# Fitting a minibinder to a ricin B lectin domain

The surface our binder covers is made mostly of loops, with an exposed tryptophan, a few leucines and a valine among acidic side chains. It belongs to a ricin B lectin domain-containing protein from Streptomyces. All structures and binding effects here are computed, not measured.

The target: MAAVVAAAVFPTVTASPAAAQDSFKIKAFGRCVEVKDGSRQDGAPIQLYRCLDWDSQRFTFEDVGNGTVRIKTFAGKCLEVQDGSLLDGAPIVQGPCHDWRVDQEFAIVDLGNGEVGIENAGTLLWWTVEGRGIPAPIVQDPLDFHPGRFTLEY

The starting design, a 71-residue minibinder: MTREERLEFLREVKAMPLDELAAFVEEMYELFQKYKGYRDEYPPGSPEHEIADIYNHWAFVSHNEYEERTA

Co-folded model of the target and the binder:
Amino acid sequence: MAAVVAAAVFPTVTASPAAAQDSFKIKAFGRCVEVKDGSRQDGAPIQLYRCLDWDSQRFTFEDVGNGTVRIKTFAGKCLEVQDGSLLDGAPIVQGPCHDWRVDQEFAIVDLGNGEVGIENAGTLLWWTVEGRGIPAPIVQDPLDFHPGRFTLEY
Amino acid sequence: MTREERLEFLREVKAMPLDELAAFVEEMYELFQKYKGYRDEYPPGSPEHEIADIYNHWAFVSHNEYEERTA
């Protein structure tokens, strides 16, 4: 019998309000996700960069109540997909928070070993680090055998 | 909507011929507008709130697929 690999959403319980208020860094490959250039503007993309003690590298969750979260930036904006794109490779950017933007909702999926995958609820594509440069854009791509694996550091 | 229902809908939308998609987008926008007030009137988890959530999702996905094909 072939083993069934189920992608389970481990955070089946909504985070407490205290956890939702605490900011965290999102890390991969020893580097930190940031809003590019510390921008407070709509449309600014996120990218993987060297970990620094900058507010632009800190995020918070806002519980949506349906098993997903909005990811808030230091600028008080919500992460979303650029132009609401359904395409592979579309960048993750910040924009004004709207409860009708389904691409501002993300599932945080436990991948084991303290790592998570981040799936957009509107596009069903996953955060991926594009390339190996510094900085490296964060984009959405289909789940394959190498999804982006991130850690959350409070 | 469950994640599996969202996947199935996305596949259906991506498979629609452009002329059918254009008509579908307009229909979904009308239904979205019709039911959007239910999110405020009814509690989360109610059938009425769910209807509004469904059409919000369907309108968003179909509109963005159409925009991408016609860009």

At the outset, the binder's helix 1 lies against target E119, A121 and L124. Its helix 3 runs from target W100 past V102 to L86 and L87, and a loop reaches target D99. Each trial makes one or two replacements in the baseline, our best design so far.

## Along the three helices

Trial 1 is L31->G, in helix 2. So, this variant versus the baseline: it is predicted to bind tighter. Neither leucine nor glycine keeps contact with the target. Elsewhere, binder F60 picks up target G122, while binder N56 loses its hydrogen bond to the backbone of target W100. Removing the side chain may let the helices settle differently. We carry G31 forward.

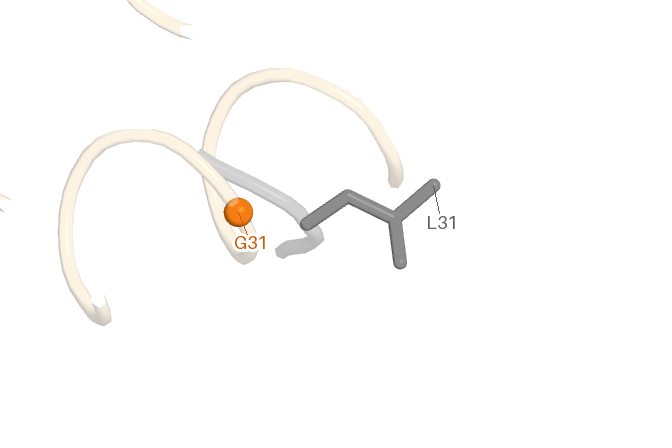
L31->G, with no target residue near enough to draw; in the close-ups, old side chains are gray, new ones orange and target residues blue. Only one of the repeated predictions is pictured each time, with dashes for its possible hydrogen bonds; some don't hold up in repeat predictions, and the text doesn't count them.

Trial 2 pairs L7->K with E67->K. Status of the pair: predicted affinity improves. K7 rests against target L124 as the leucine did, which lysine's hydrocarbon stem allows. K67, unlike the glutamate, reaches the target, hydrogen-bonding to the backbone of D83. Binder H57 also meets target V102, while binder R39 lets go of the backbone of target D99. Added positive charge may suit this acidic surface, but we cannot divide the credit. Both lysines stay.

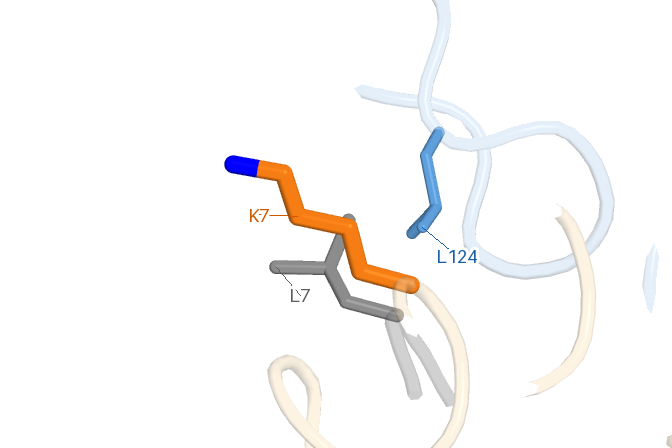
L7->K beside target L124.

Trial 3 is V13->A, in helix 1. Think of it as roughly neutral for predicted binding. Neither side chain engages the target, and although binder L10 now touches target L86 and L124, no clear benefit follows. We keep V13.

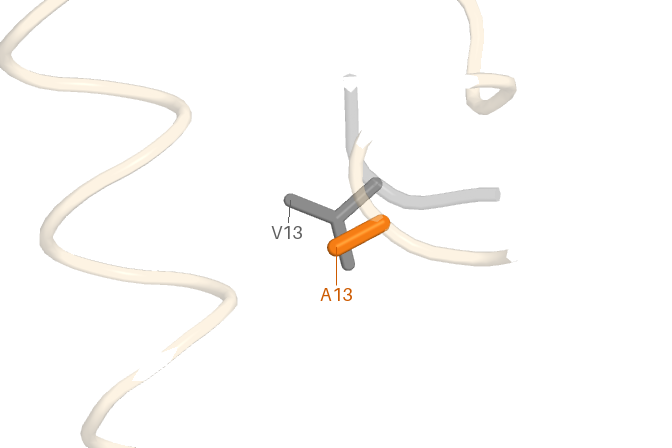
V13->A, with no target residue in drawing range.

Trial 4 is A59->H, in helix 3. Against the baseline, this variant is predicted to bind much tighter. Histidine, like alanine, makes no lasting target contact. The change appears in the loop, where binder R39 now lies against target V64, hydrogen-bonds to its backbone, and uses its own backbone to bond with target D99. The larger side chain may help position that loop from within the binder. H59 joins the baseline.

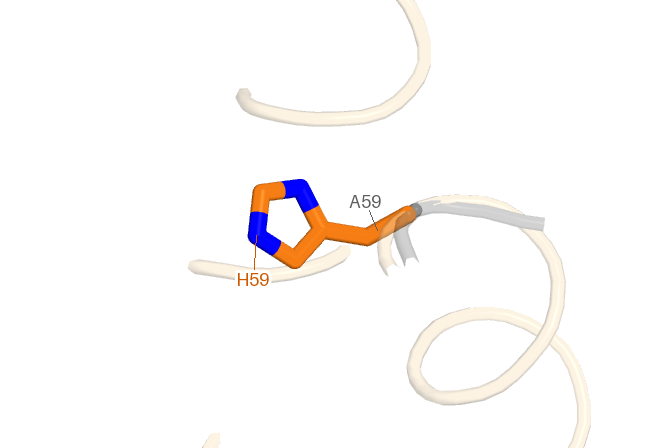
A59->H, with no target residue close enough to show.

## Target W100 and the flanking leucines

Trial 5 combines F32->Y in helix 2 with N56->R in helix 3. Predicted affinity falls far below the baseline. Both positions still touch target W100, and R56 adds contact with target V102, a hydrogen bond to the backbone of target D99 and a salt bridge with target E105. But binder K36 leaves target W100, and R39 leaves target V64, though it gains a salt bridge with target D99. The arginine may crowd the loop, but the tyrosine could also be responsible. We keep neither.

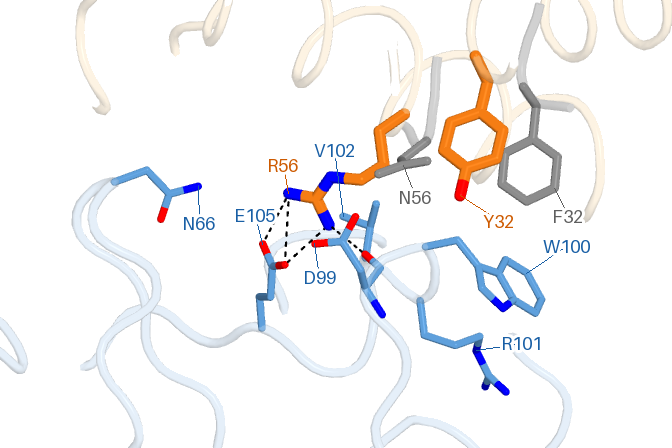
F32->Y and N56->R with target D99, W100, V102 and E105.

Trial 6 is E68->Q, near the end of helix 3. Think of this as a neutral replacement for modelled binding. Glutamine loses the hydrogen bond to target S85, but still lies along target L86 and L87 and bonds to the L86 backbone. Apparently neither the charge nor the serine bond is essential. E68 stays.

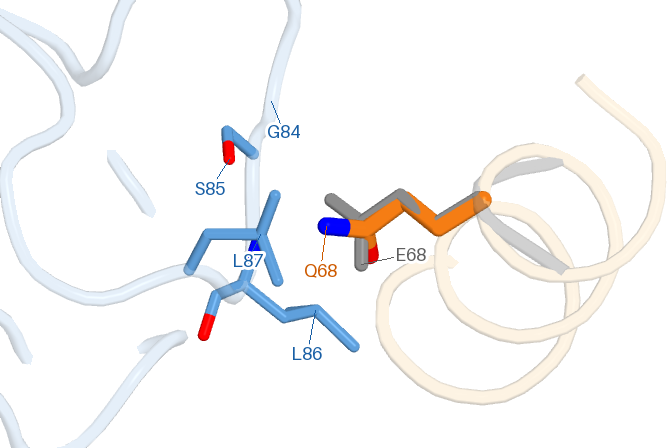
E68->Q beside target G84, S85, L86 and L87.

Trial 7 is F32->W. So, variant versus baseline: they are expected to bind about the same. Tryptophan rests on target W100 as phenylalanine does, suggesting room for a larger ring but no reward for it. We keep F32.

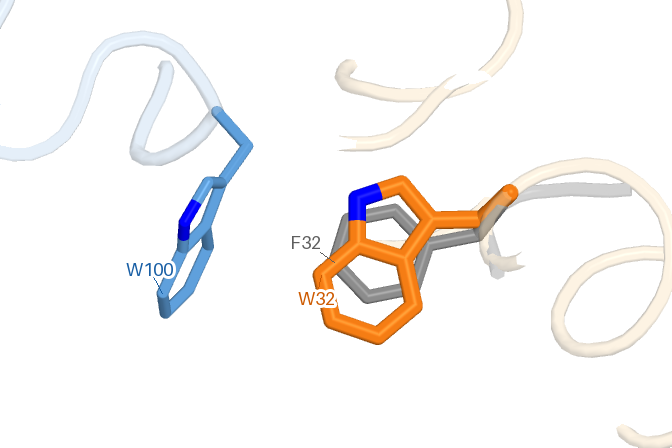
F32->W against target W100.

Trial 8 is F32->I. Status of this replacement: predicted affinity is greatly diminished. Isoleucine fails to hold target W100, and binder K36 loses it too. R39 again trades target V64 for a salt bridge with target D99. Being hydrophobic seems insufficient here; an aromatic ring probably supplies the reach and flat face that the target's tryptophan needs. F32 remains.

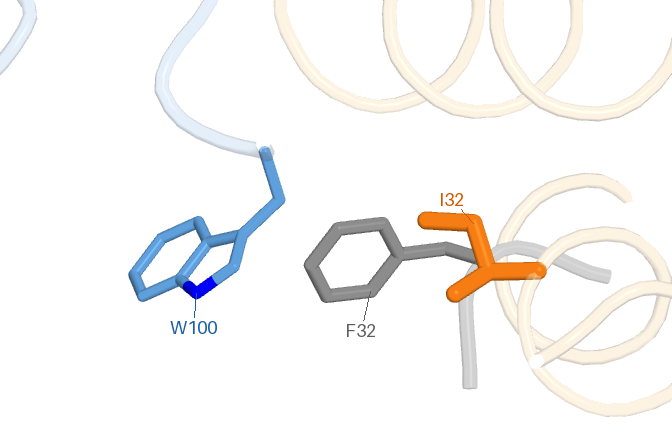
F32->I near target W100.

Trial 9 is K7->R, back in helix 1. Think of it as a downgrade to predicted binding. Both side chains are positive and both lie against target L124, so the contacts do not explain the difference. We keep the lysine.

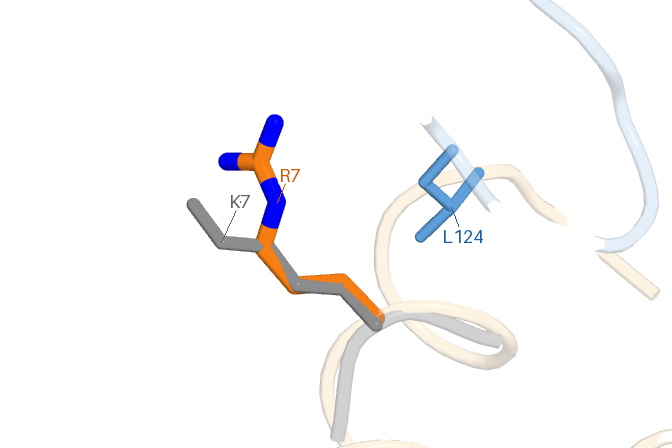
K7->R beside target L124.

## Helix 3 and the central patch

Trial 10 is N56->A. This variant is predicted to bind more weakly than the baseline. Asparagine sits against target W100, whereas alanine only grazes W100 and V102. R39 also slips off target V64 and bonds to the backbone of target D99. The small side chain may leave this corner underfilled, so N56 stays.

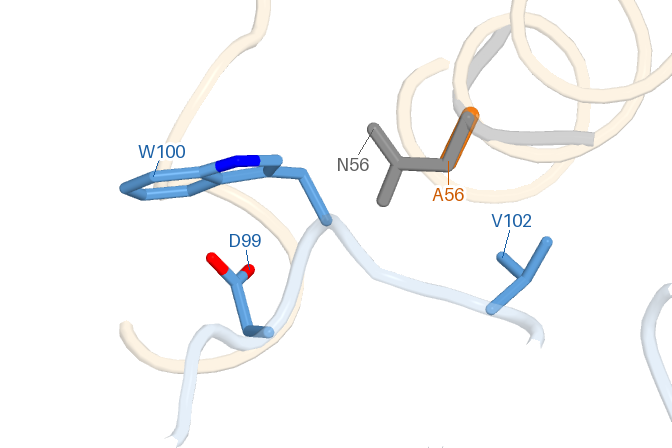
N56->A with target D99, W100 and V102.

Trial 11 is F60->N. Its status: a large loss of predicted affinity. The phenylalanine spans target G84, L86, V102, D103, G122 and T123. Asparagine keeps only V102 from that patch, while hydrogen-bonding to the backbone of target W100 and V102. The binder shifts, and R39 loses its hold on target V64 and its backbone bond to target D99. Polar bonds seem a poor substitute for a broad nonpolar ring, and we keep F60.

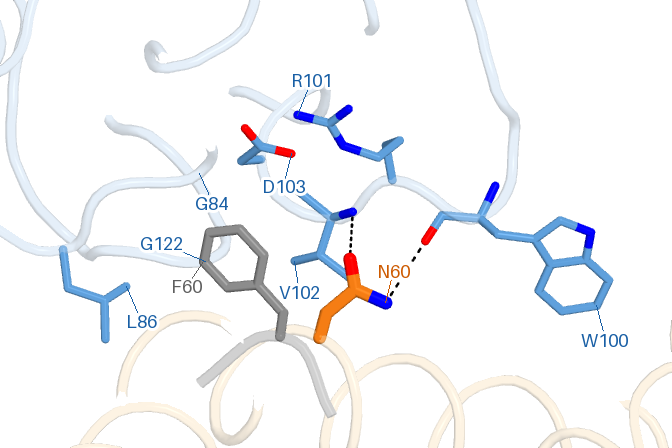
F60->N among target G84, L86, W100, V102, D103 and G122.

Trial 12 pairs R39->E with E68->Y. Think of the pair as a major downgrade to predicted binding. Arginine holds target V64 and forms a salt bridge with target E105; glutamate does neither, and puts a negative charge beside target D99. Binder D40 also loses its contacts with target R70 and D99. At the other end, tyrosine touches target L87 but gives up S85 and L86. Either replacement could be costly, and neither is kept.

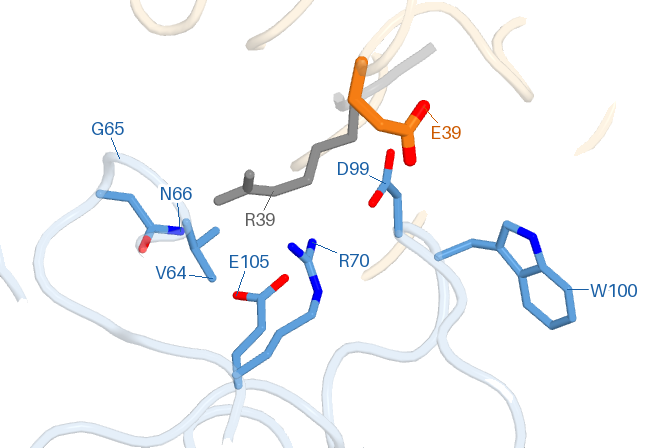
R39->E with target V64, R70, D99, W100 and E105.

Trial 13 is N56->T. So, against the baseline, the variant is expected to bind far more weakly. Threonine keeps contact with target W100 and adds V102, so filling space cannot be the whole story. As with alanine, R39 leaves target V64, and here its own backbone bond to target D99 goes too. Asparagine's particular shape may help support the neighbouring loop. It stays.

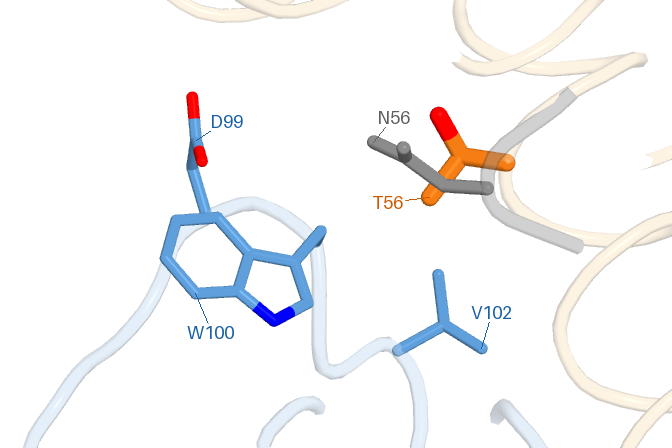
N56->T with target D99, W100 and V102.

Trial 14 combines F60->L with E68->K. Status of the pair: predicted affinity drops steeply. The variant has no reliable bound position, so we cannot describe new contacts. Leucine may cover too little of the phenylalanine's patch, and lysine may fit poorly along target L86 and L87, but the trial cannot separate them. The baseline stands.

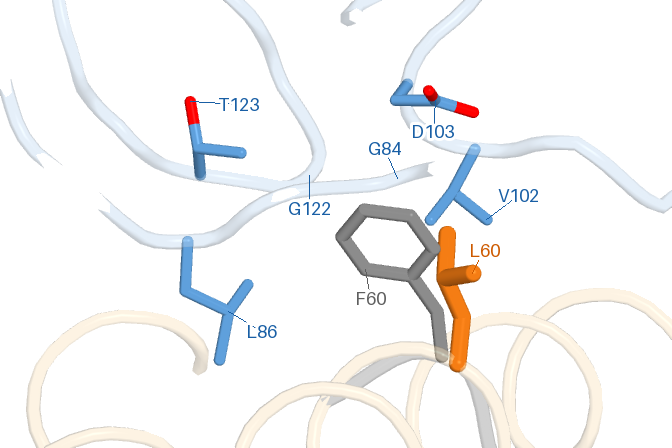
F60->L laid onto the earlier design's pose, with target G84, L86, V102, D103, G122 and T123.

Trial 15 is N56->D together with F60->K. Think of this as a severe downgrade to modelled binding. Again, where the binder sits is uncertain. Aspartate would bring negative charge near target D99 and E105, and lysine would put a charge where the ring covered target L86 and V102. Both are plausible causes, and we keep neither.

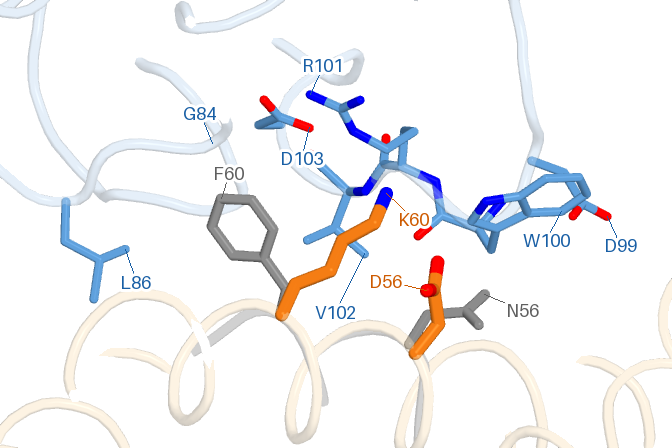
N56->D and F60->K laid onto the earlier design's pose, with target L86, D99, W100, V102 and D103.

## The loop facing target D99

Trial 16 is D40->H. Versus the baseline, it is predicted to bind much more weakly. Aspartate forms a salt bridge with target R70 and, despite their like charges, sits against target D99, bonding to it through its backbone. Histidine merely brushes D99. The binder moves, K36 comes off target W100, and R39 comes off target V64. The aspartate probably helps anchor the whole loop, and it stays.

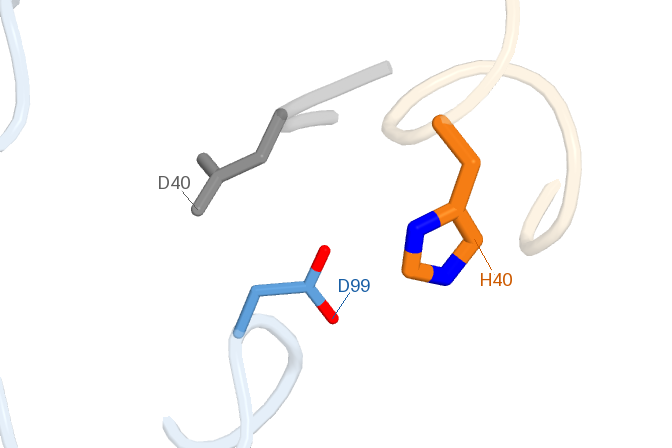
D40->H near target D99, with the old binder laid onto the new pose.

Trial 17 pairs R39->K with H57->F. Their status: predicted affinity is diminished. Lysine preserves the salt bridge with target E105 but loses target V64, and binder D40 loses its bridge to target R70. F57 keeps histidine's contact with target V102 and adds G122. Positive charge alone may not replace arginine's reach and hydrogen bonding, though the phenylalanine could share the blame. Neither is carried forward.

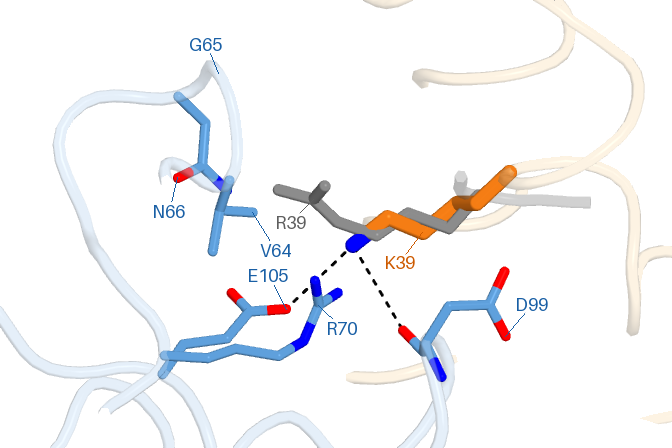
R39->K with target V64, R70, D99 and E105.

## What this target wants

The best design is the baseline from trial 4, carrying L7->K, L31->G, A59->H and E67->K. It is predicted to bind far better than the start, with a confidently modelled interface.

Its sequence: MTREERKEFLREVKAMPLDELAAFVEEMYEGFQKYKGYRDEYPPGSPEHEIADIYNHWHFVSHNEYKERTA

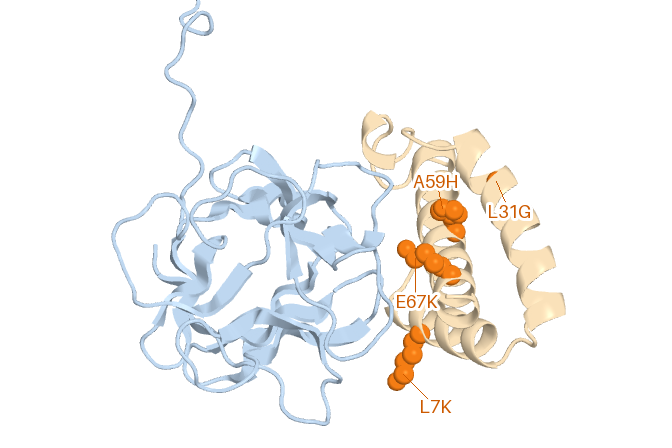
The final complex, with the target pale blue, the binder pale orange and side chains that differ from the start as orange spheres.

The predictions favor aromatic rings at the core of the interface: phenylalanine at binder position 60, over the patch around target L86 and V102, and phenylalanine or tryptophan at 32, against target W100. Beside that tryptophan, they prefer asparagine at 56. In the loop they favor R39, reaching target V64 and E105, and D40, paired with target R70.

At the edges, the modelled preference is for lysines at 7 and 67, introduced together, and glutamate or glutamine at 68, along target L86 and L87. G31 and H59 help without touching the target, so positions behind the interface deserve attention too.

The predictions argue against isoleucine at 32, alanine or threonine at 56, histidine at 40, arginine at 7, and giving up the ring at 60. Above all, they favor leaving the loop seated: variants that pull R39 off target V64 consistently fare worse, even when they add hydrogen bonds or salt bridges elsewhere.